Tuning a minibinder against a DUF6875 protein

The starting design is a largely helical, 66-residue minibinder with no well-defined position on its target, a DUF6875 domain-containing protein from Actinomycetes. Every structure and binding outcome here is computed rather than measured.

Target sequence: MLSHPAGDVSLFEPGHPDLPPAAEVVLAWARSYLCRPHPDLGRGGDVCPYTALSLERGGLFLAVHPGRPDLRAVMTAYRDWFPELPPRAWPAARYRTVLVVLPDVPPGEIDRAQRELKPGFVERGLMIGEFHPGPPSAQGLWNADFRPMRSPLPLLAVRHMVAADAPFLRSDPEQLAAYRRRFGDRGAHR

Starting binder sequence: DDDDDDDDELDKYWRKELKKFKKIYLKRKGMDGKMSLSEFFDKILTSDDAKEFYLKYFPPMFFSYR

Modelled complex:
Amino acid sequence: MLSHPAGDVSLFEPGHPDLPPAAEVVLAWARSYLCRPHPDLGRGGDVCPYTALSLERGGLFLAVHPGRPDLRAVMTAYRDWFPELPPRAWPAARYRTVLVVLPDVPPGEIDRAQRELKPGFVERGLMIGEFHPGPPSAQGLWNADFRPMRSPLPLLAVRHMVAADAPFLRSDPEQLAAYRRRFGDRGAHR
Amino acid sequence: DDDDDDDDELDKYWRKELKKFKKIYLKRKGMDGKMSLSEFFDKILTSDDAKEFYLKYFPPMFFSYR
């Protein structure tokens, strides 16, 4: 377990003996879903190409915040801590992932928090994603029969921005500018 | 092709997958596949149709479609 000295936030490694039950549920889901193929996926390979590598490289961490915490305060703490987390050496650091499990937060609040917090994460070269068991607020992503952002418990995920994120940043001038600072023409042309 | 720059393996992976997606999408639309990846992002991957197809190819990127 890692504890941040400046805030009341902590992170668990997947194998930690005191891993909270909600984190165990999410971890089992990640292994059985994100790390495996799916028949409704339009390509081969795992549902998420990052998660298995994140686990393999010791870069996946979990937190649980029961009740209705101040999501801006909690997620800002994880955002600011994220660059200091292991692994610190590249390329392993690229796969670093934080899953903040929020078992008592309604789906609508998860979606709103992601939307409101996204600009601050993107400015720092990070992405924040929303998962929950409820219906998607953004209408089914691209397949009515496949809900890729559905999880057994509500959570907000944090990872590094990648070149493939461009379609989700282009419609906001500041987010596009943040993407271009990280990837510029070099990222897109390579 | 050596690994001397050890350039981000994730960036290499994504560029390769994005080039494949570009070829697949342009072929489905009956368009010329000679467009650069940068041009593809700027001109084509801005439409809702392209985003929907892209998300089927690259779902759970830990981010909202919105």
């Amino acid at each position: 377990m890692l504890s941040h000295p400046a805030g009341d936030v902590s992170l668990f490694e997947p194998g930690h003996p005191d891993l909270p039950p909600a984190a165990e549920v999410v971890l089992a889901w990640a292994r059985s879903y994100l790390c495996r193929p799916h028949p409704d996926l339009g390509r081969g390979g795992d549902v998420c190409p990052y998660t298995a590598l994140s686990l393999e490289r010791g870069g996946l961490f979990l937190a649980v915040h029961p009740g209705r915490p101040d999501l801006r305060a909690v997620m800002t703490a994880y955002r600011d801590w994220f660059p200091e987390l292991p692994p610190r050496a590249w390329p392993a650091a690229r796969y670093r992932t934080v899953l903040v499990v929020l078992p008592d937060v309604p789906p609508g609040e998860i979606d709103r928090a992601q939307r409101e917090l996204k600009p601050g994460f993107v400015e720092r070269g990070l992405m924040i994603g929303e998962f929950h068991p409820g219906p998607p607020s953004a209408q089914g992503l691209w397949n009515a029969d496949f809900r890729p952002m559905r999880s057994p418990l509500p959570l907000l995920a944090v990872r590094h921005m990648v070149a493939a994120d461009a379609p989700f940043l282009r419609s906001d001038p500041e987010q596009l500018a943040a993407y271009r600072r990280r990837f510029g023409d070099r990222g897109a042309h390579r | 092709d050596d690994d001397d720059d050890d350039d981000d393996e994730l960036d290499k992976y994504w560029r390769k997958e994005l080039k494949k997606f570009k070829k697949i999408y342009l072929k489905r639309k009956g368009m010329d596949g000679k467009m650069s990846l940068s041009e593809f992002f700027d001109k084509i991957l801005t439409s809702d149709d392209a985003k929907e197809f892209y998300l089927k190819y690259f779902p759970p990127m830990f981010f909202s479609y919105r």

All substitutions are in the binder. Each variant is made from, and compared with, the best design so far, called the baseline.

1. Problem: Do L55K and P60S make the binder less effective at binding the target? Solution: Yes, it is predicted to be less effective. A helical leucine becomes charged and a loop loses its rigid proline, but neither design sits reliably enough for contacts to explain the decline.

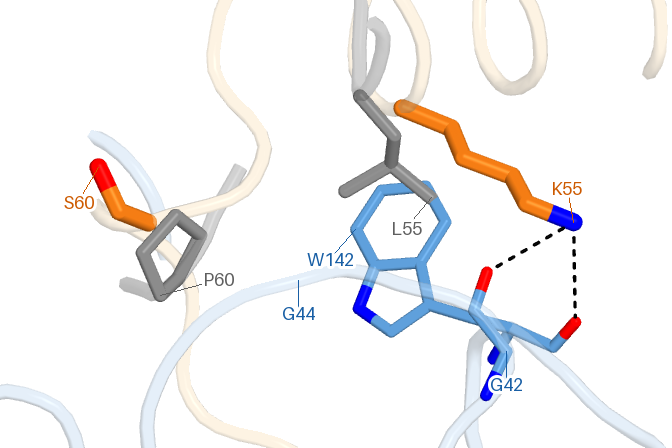
L55K and P60S near target G42, G44 and W142, with the old binder laid onto the new pose (old side chains gray, new ones orange, target residues blue). In every panel, a dashed line is a polar contact in that particular model; the discussion ignores those that don't recur across predictions.

2. Problem: Does the F63Q, R66Y variant hold the target more tightly? Solution: Seemingly not; its predicted grip stays similar. In the binder's tail, Q63 now meets target F168 and Y66 lies against target Y50. These contacts with aromatic rings bring no clear advantage, so the baseline stays.

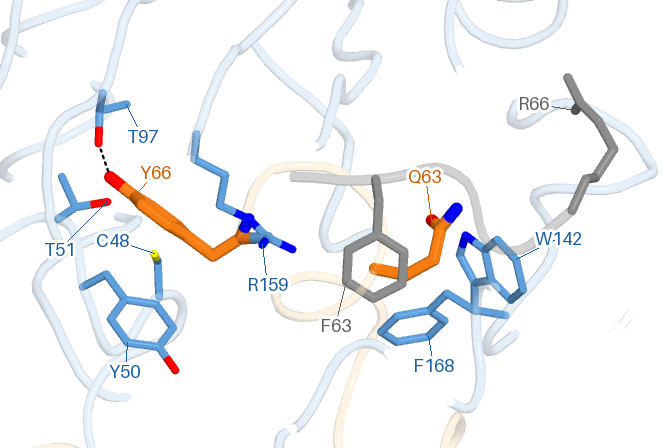
F63Q and R66Y with target residues including Y50, R159 and F168.

3. Problem: How do S36T and K56A compare with the baseline? Solution: The variant probably matches it in predicted binding. Adding a methyl group in a loop and trimming a lysine from the fourth helix leave the binder's placement unresolved.

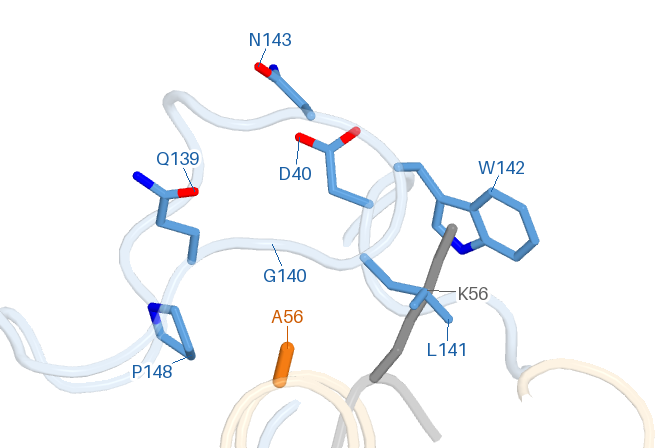
K56A near target G140, L141 and W142.

4. Problem: Should M31L bind worse than the baseline? Solution: No, it is expected to bind about the same. Exchanging one hydrophobic loop residue for another is chemically modest, and the binder still finds no settled position.

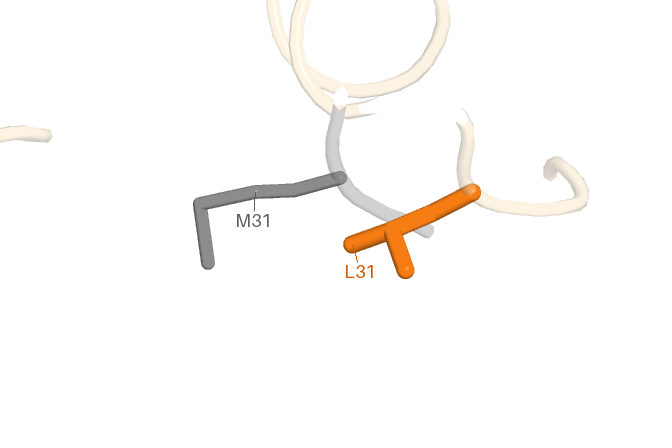
M31L, with no target residue close enough to be drawn.

5. Problem: Do D7H and E9A make the binder less effective? Solution: Yes, binding is predicted to weaken. Both remove negative charge near the binder's N-terminus, but with no dependable placement before or after, the cause is unclear.

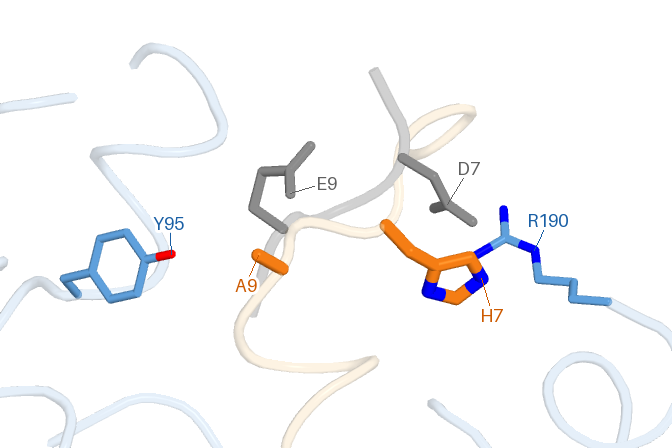
D7H and E9A with target Y95 and R190.

6. Problem: Does the L37F, E52D variant hold on more tightly? Solution: Seemingly not; its modelled grip loosens. The third helix gains an aromatic ring and the fourth gets a shorter acid. No reliable contacts account for the loss.

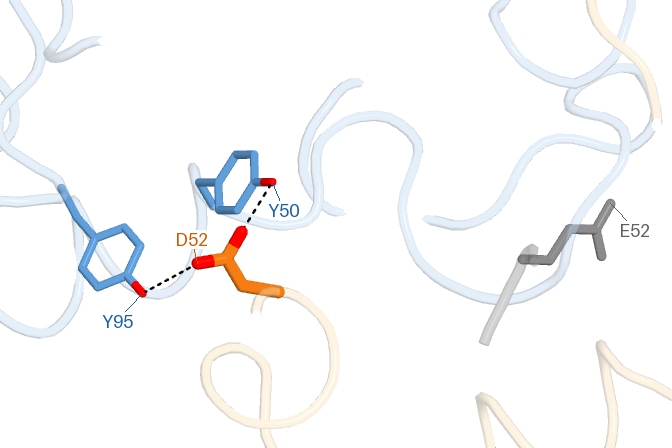
E52D near target Y50 and Y95, with the old binder laid onto the new pose.

7. Problem: How does L55K alone compare with the baseline? Solution: It is predicted to outperform it by far, and becomes the new baseline. The binder now has a defined position, with K55 in its fourth helix against target F168. Lysine's hydrocarbon stem may suit that ring while its charged tip stays in water. The contrast with variant 1 implicates P60S as harmful, at least alongside K55.

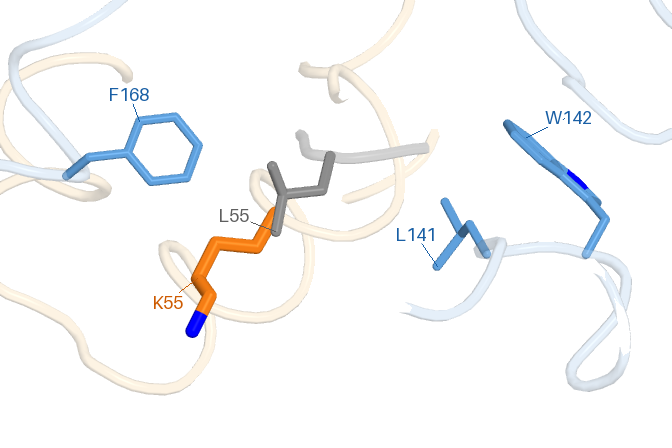
L55K with target L141, W142 and F168.

8. Problem: Should the D1N, Y57W variant bind worse than the baseline? Solution: Yes, it is expected to bind far worse. Binder position 1 makes no lasting contact either way. In the fourth helix, W57 keeps tyrosine's contact and backbone hydrogen bond with target R43 but loses target L141. The larger ring may fit poorly, though its effect is not isolated.

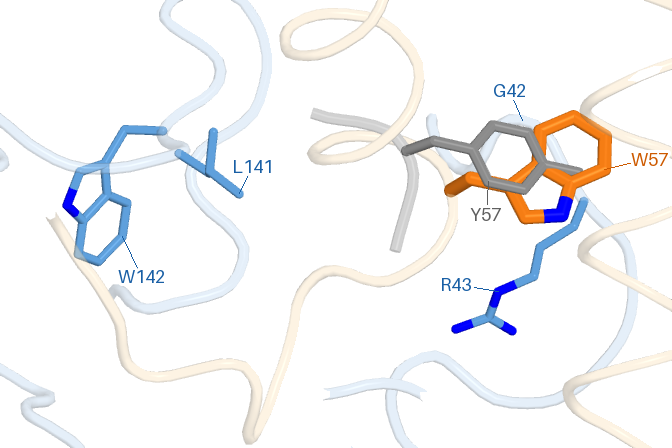
Y57W with target G42, R43, L141 and W142.

9. Problem: Do K51R and Y57N make the binder less effective? Solution: Yes, far less in the prediction, and its placement becomes uncertain. Binder K51 lies against target P167 and the similarly charged R170, and arginine retains that charge. Asparagine removes the ring at position 57, which touches target R43 and L141. Either change could be responsible.

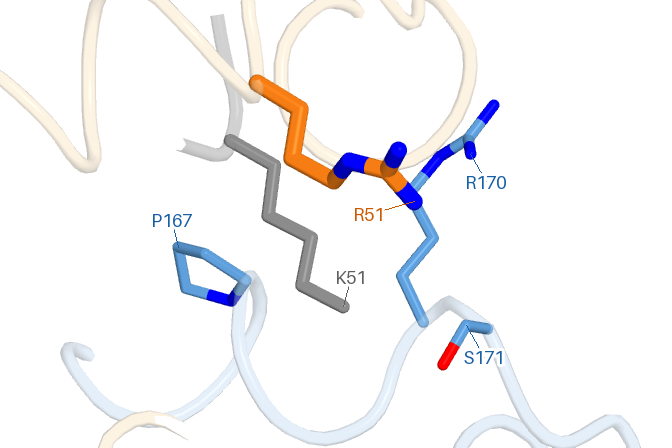
K51R beside target P167, R170 and S171.

10. Problem: Does the R15E variant hold on more tightly? Solution: Seemingly not; its predicted grip loosens greatly. R15, in the binder's second helix, touches target R190 and hydrogen-bonds to its backbone. An acid might seem a natural partner for arginine, yet the binder loses its defined position, perhaps because glutamate's side chain cannot donate that bond.

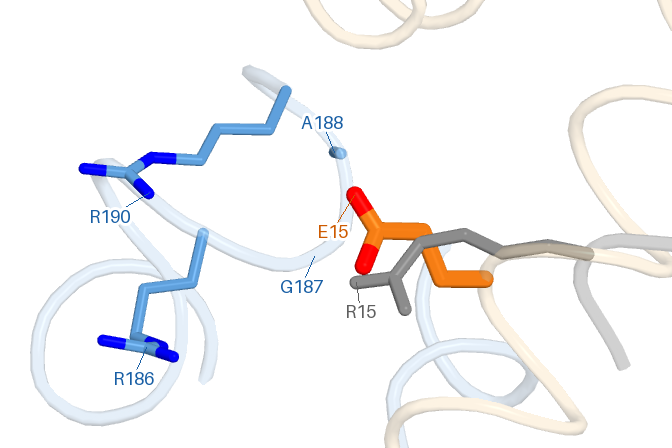
R15E near target R186, G187, A188 and R190.

11. Problem: How does W14L compare with the baseline? Solution: It is predicted to fall far short. From the second helix, binder W14 covers target A163, A164, G187 and A188. Such small residues leave room for a broad ring, which leucine probably cannot replace, and the variant has no settled placement.

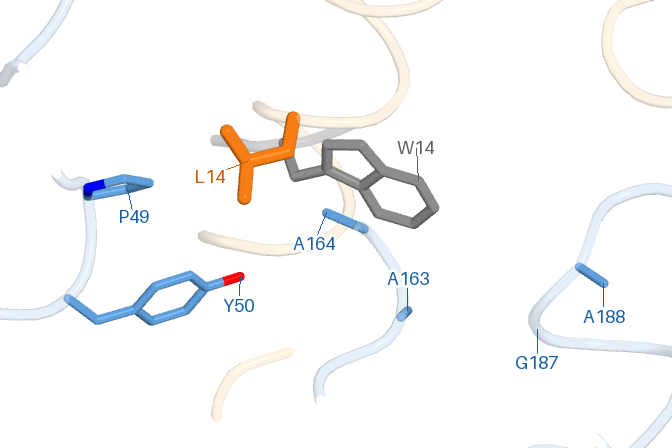
W14L with target residues including A163, A164, G187 and A188.

12. Problem: Should the K51F, F63L variant bind worse than the baseline? Solution: No, it is expected to bind far better, and both substitutions join L55K in the baseline. Binder F51 keeps target P167 and R170, adds F168, and removes a positive charge beside R170. In the tail, the smaller L63 retains target C48, Y50, F131 and A157 while giving up L34, T51, T97 and L99. Elsewhere, binder L10 and M61 gain contacts with target L53 and R43, respectively. Binder S64 gains a hydrogen bond to target R159, while binder Y13 loses one to target R43. Reduced repulsion and a better-seated tail are both plausible, so neither substitution gets sole credit.

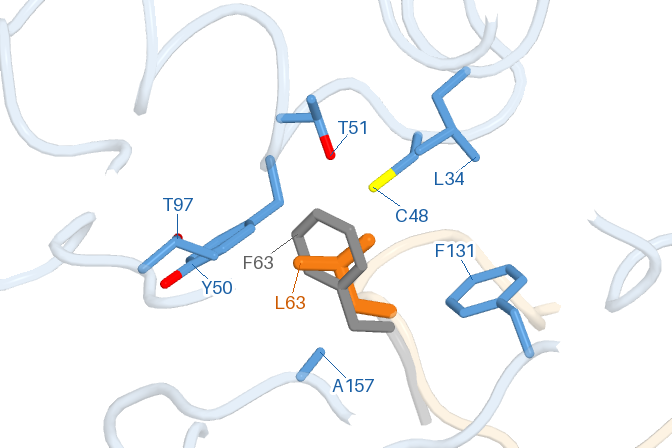
F63L among target residues including C48, Y50, F131 and A157.

13. Problem: Do R15M and M61A make the binder less effective? Solution: Yes, predicted binding drops sharply. Binder M15 no longer holds target R190, and the short A61 in the tail touches target C48 instead of R43 and P49. Backbone hydrogen bonds from binder K56 and F58 to target L141 and R43 also vanish, as does binder P60's contact with target F131, suggesting a wider loosening.

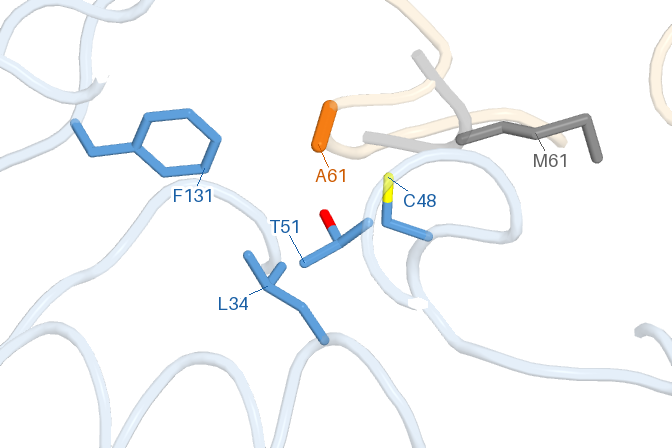
M61A near target L34, C48, T51 and F131, with the old binder laid onto the new pose.

14. Problem: Does the R15Y, S64F variant hold on more tightly? Solution: Seemingly not; its computed grip is far looser. Binder Y15 still touches target R190 and bonds to its backbone. Binder F64 trades serine's hydrogen bond to target R159 for contacts with target K118, M127 and F168. Despite gains elsewhere, the binder loses its K56 and F58 backbone bonds, possibly because the bulky ring displaces the tail.

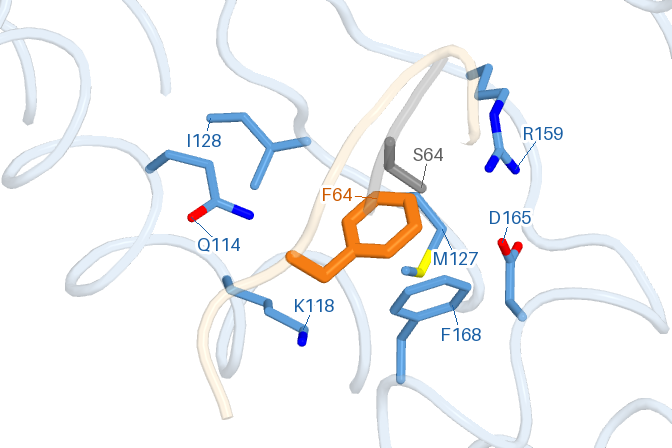
S64F near target K118, M127, R159 and F168, with the old binder laid onto the new pose.

15. Problem: How do P60I and L63Q compare with the baseline? Solution: They are predicted to underperform it by a wide margin. Binder I60 keeps target V47 and adds C48 but loses F131, P148 and M149. Polar Q63 leaves leucine's hydrophobic patch and only grazes target E130, M149 and F168. The binder shifts and again loses both backbone bonds, suggesting that tail shape and hydrophobicity matter.

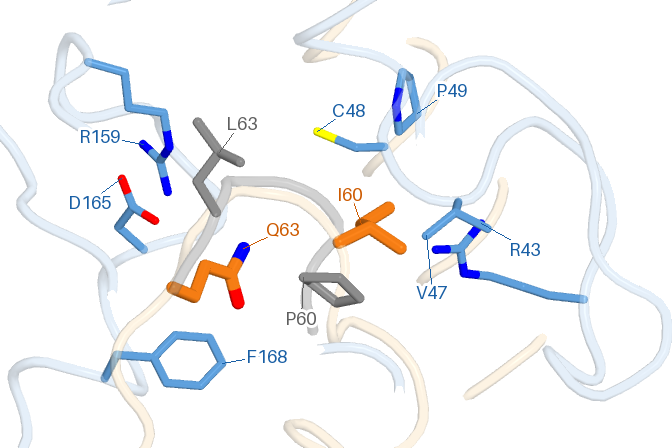
P60I and L63Q near target V47, C48 and F168, with the old binder laid onto the new pose.

16. Problem: Should E9K bind worse than the baseline? Solution: No, it is expected to bind about the same, and is not kept. Reversing this second-helix charge removes a salt bridge to target R57 and contact with target L53. These may be dispensable, or offset by a new hydrogen bond from binder D42 to target H189.

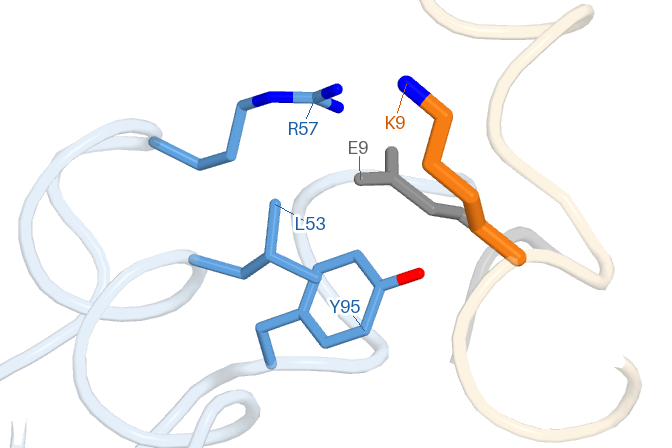
E9K with target L53, R57 and Y95.

17. Problem: Does D8W make the binder less effective? Solution: Yes, modelled binding weakens. The binder's loop residue D8 forms a salt bridge with target R94 and a hydrogen bond to target Y95, whereas tryptophan finds no steady partner. Binder D6 takes over E9's salt bridge to target R57 and bonds to target Y95, apparently without making up the loss.

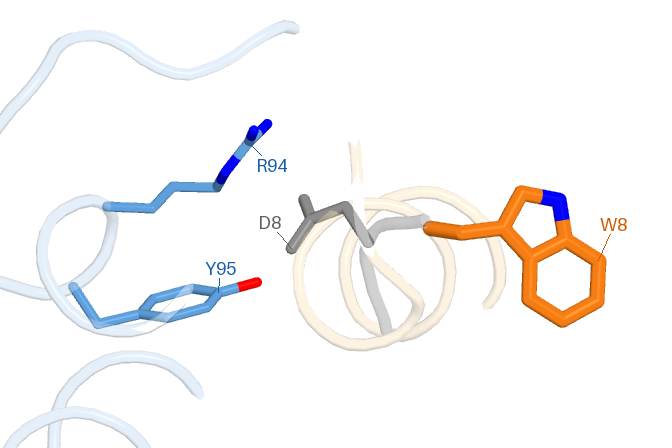
D8W beside target R94 and Y95.

18. Problem: Does the E17Y variant hold on more tightly? Solution: Seemingly not; its predicted grip is much looser. In the second helix, binder E17 only brushes target R43, while Y17 lies against target R43 and G44 and bonds to G44's backbone. However, binder K56 loses its backbone pairing with target L141, which may outweigh the added contacts.

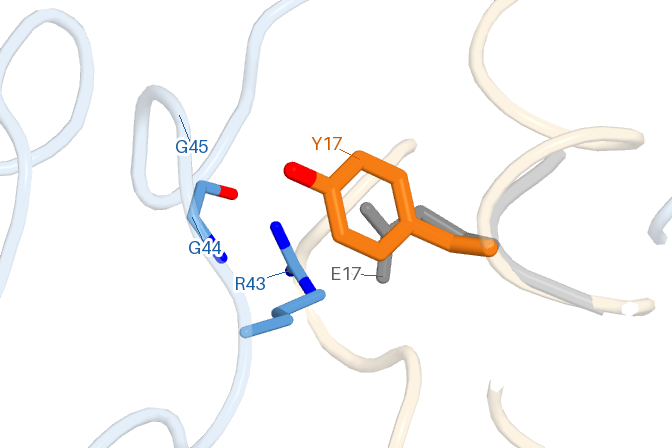
E17Y beside target R43, G44 and G45.

The best design overall is variant 12, carrying K51F, L55K and F63L. It is predicted to bind far better than the start, with a confidently modelled interface.

Final binder sequence: DDDDDDDDELDKYWRKELKKFKKIYLKRKGMDGKMSLSEFFDKILTSDDAFEFYKKYFPPMFLSYR

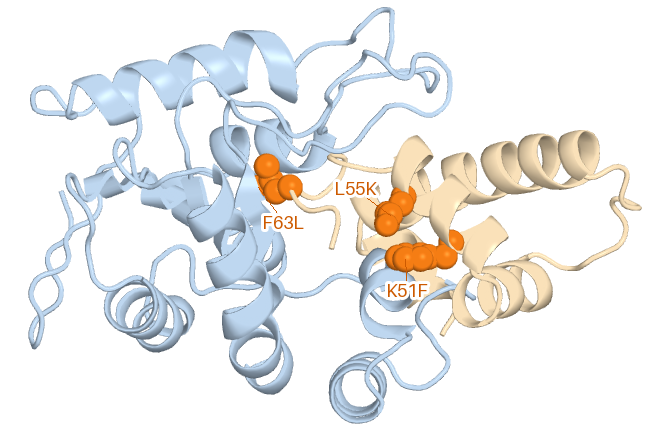
The whole final complex, with the target pale blue, the binder pale orange, and the K51F, L55K and F63L side chains as orange spheres.

For this target, the predictions most directly favor three binder features: lysine at 55 against target F168, a broad ring at 14 over target A163 and A164, and an acid at 8 beside target R94 and Y95. Arginine at binder position 15 is also worth keeping, since every variant replacing it fares far worse.

Paired substitutions give less specific support to binder F51 near target P167 and R170, and to binder Y57 between target R43 and L141. They also favor a tail with rigid P60, hydrophobic M61 and L63, and a small, polar S64 that bonds to target R159. Binder position 9 tolerates either charge. The predictions argue against making the tail's hydrophobic residues polar, and against adding bulky rings at the expense of existing hydrogen bonds, especially the binder's backbone links to target L141 and R43.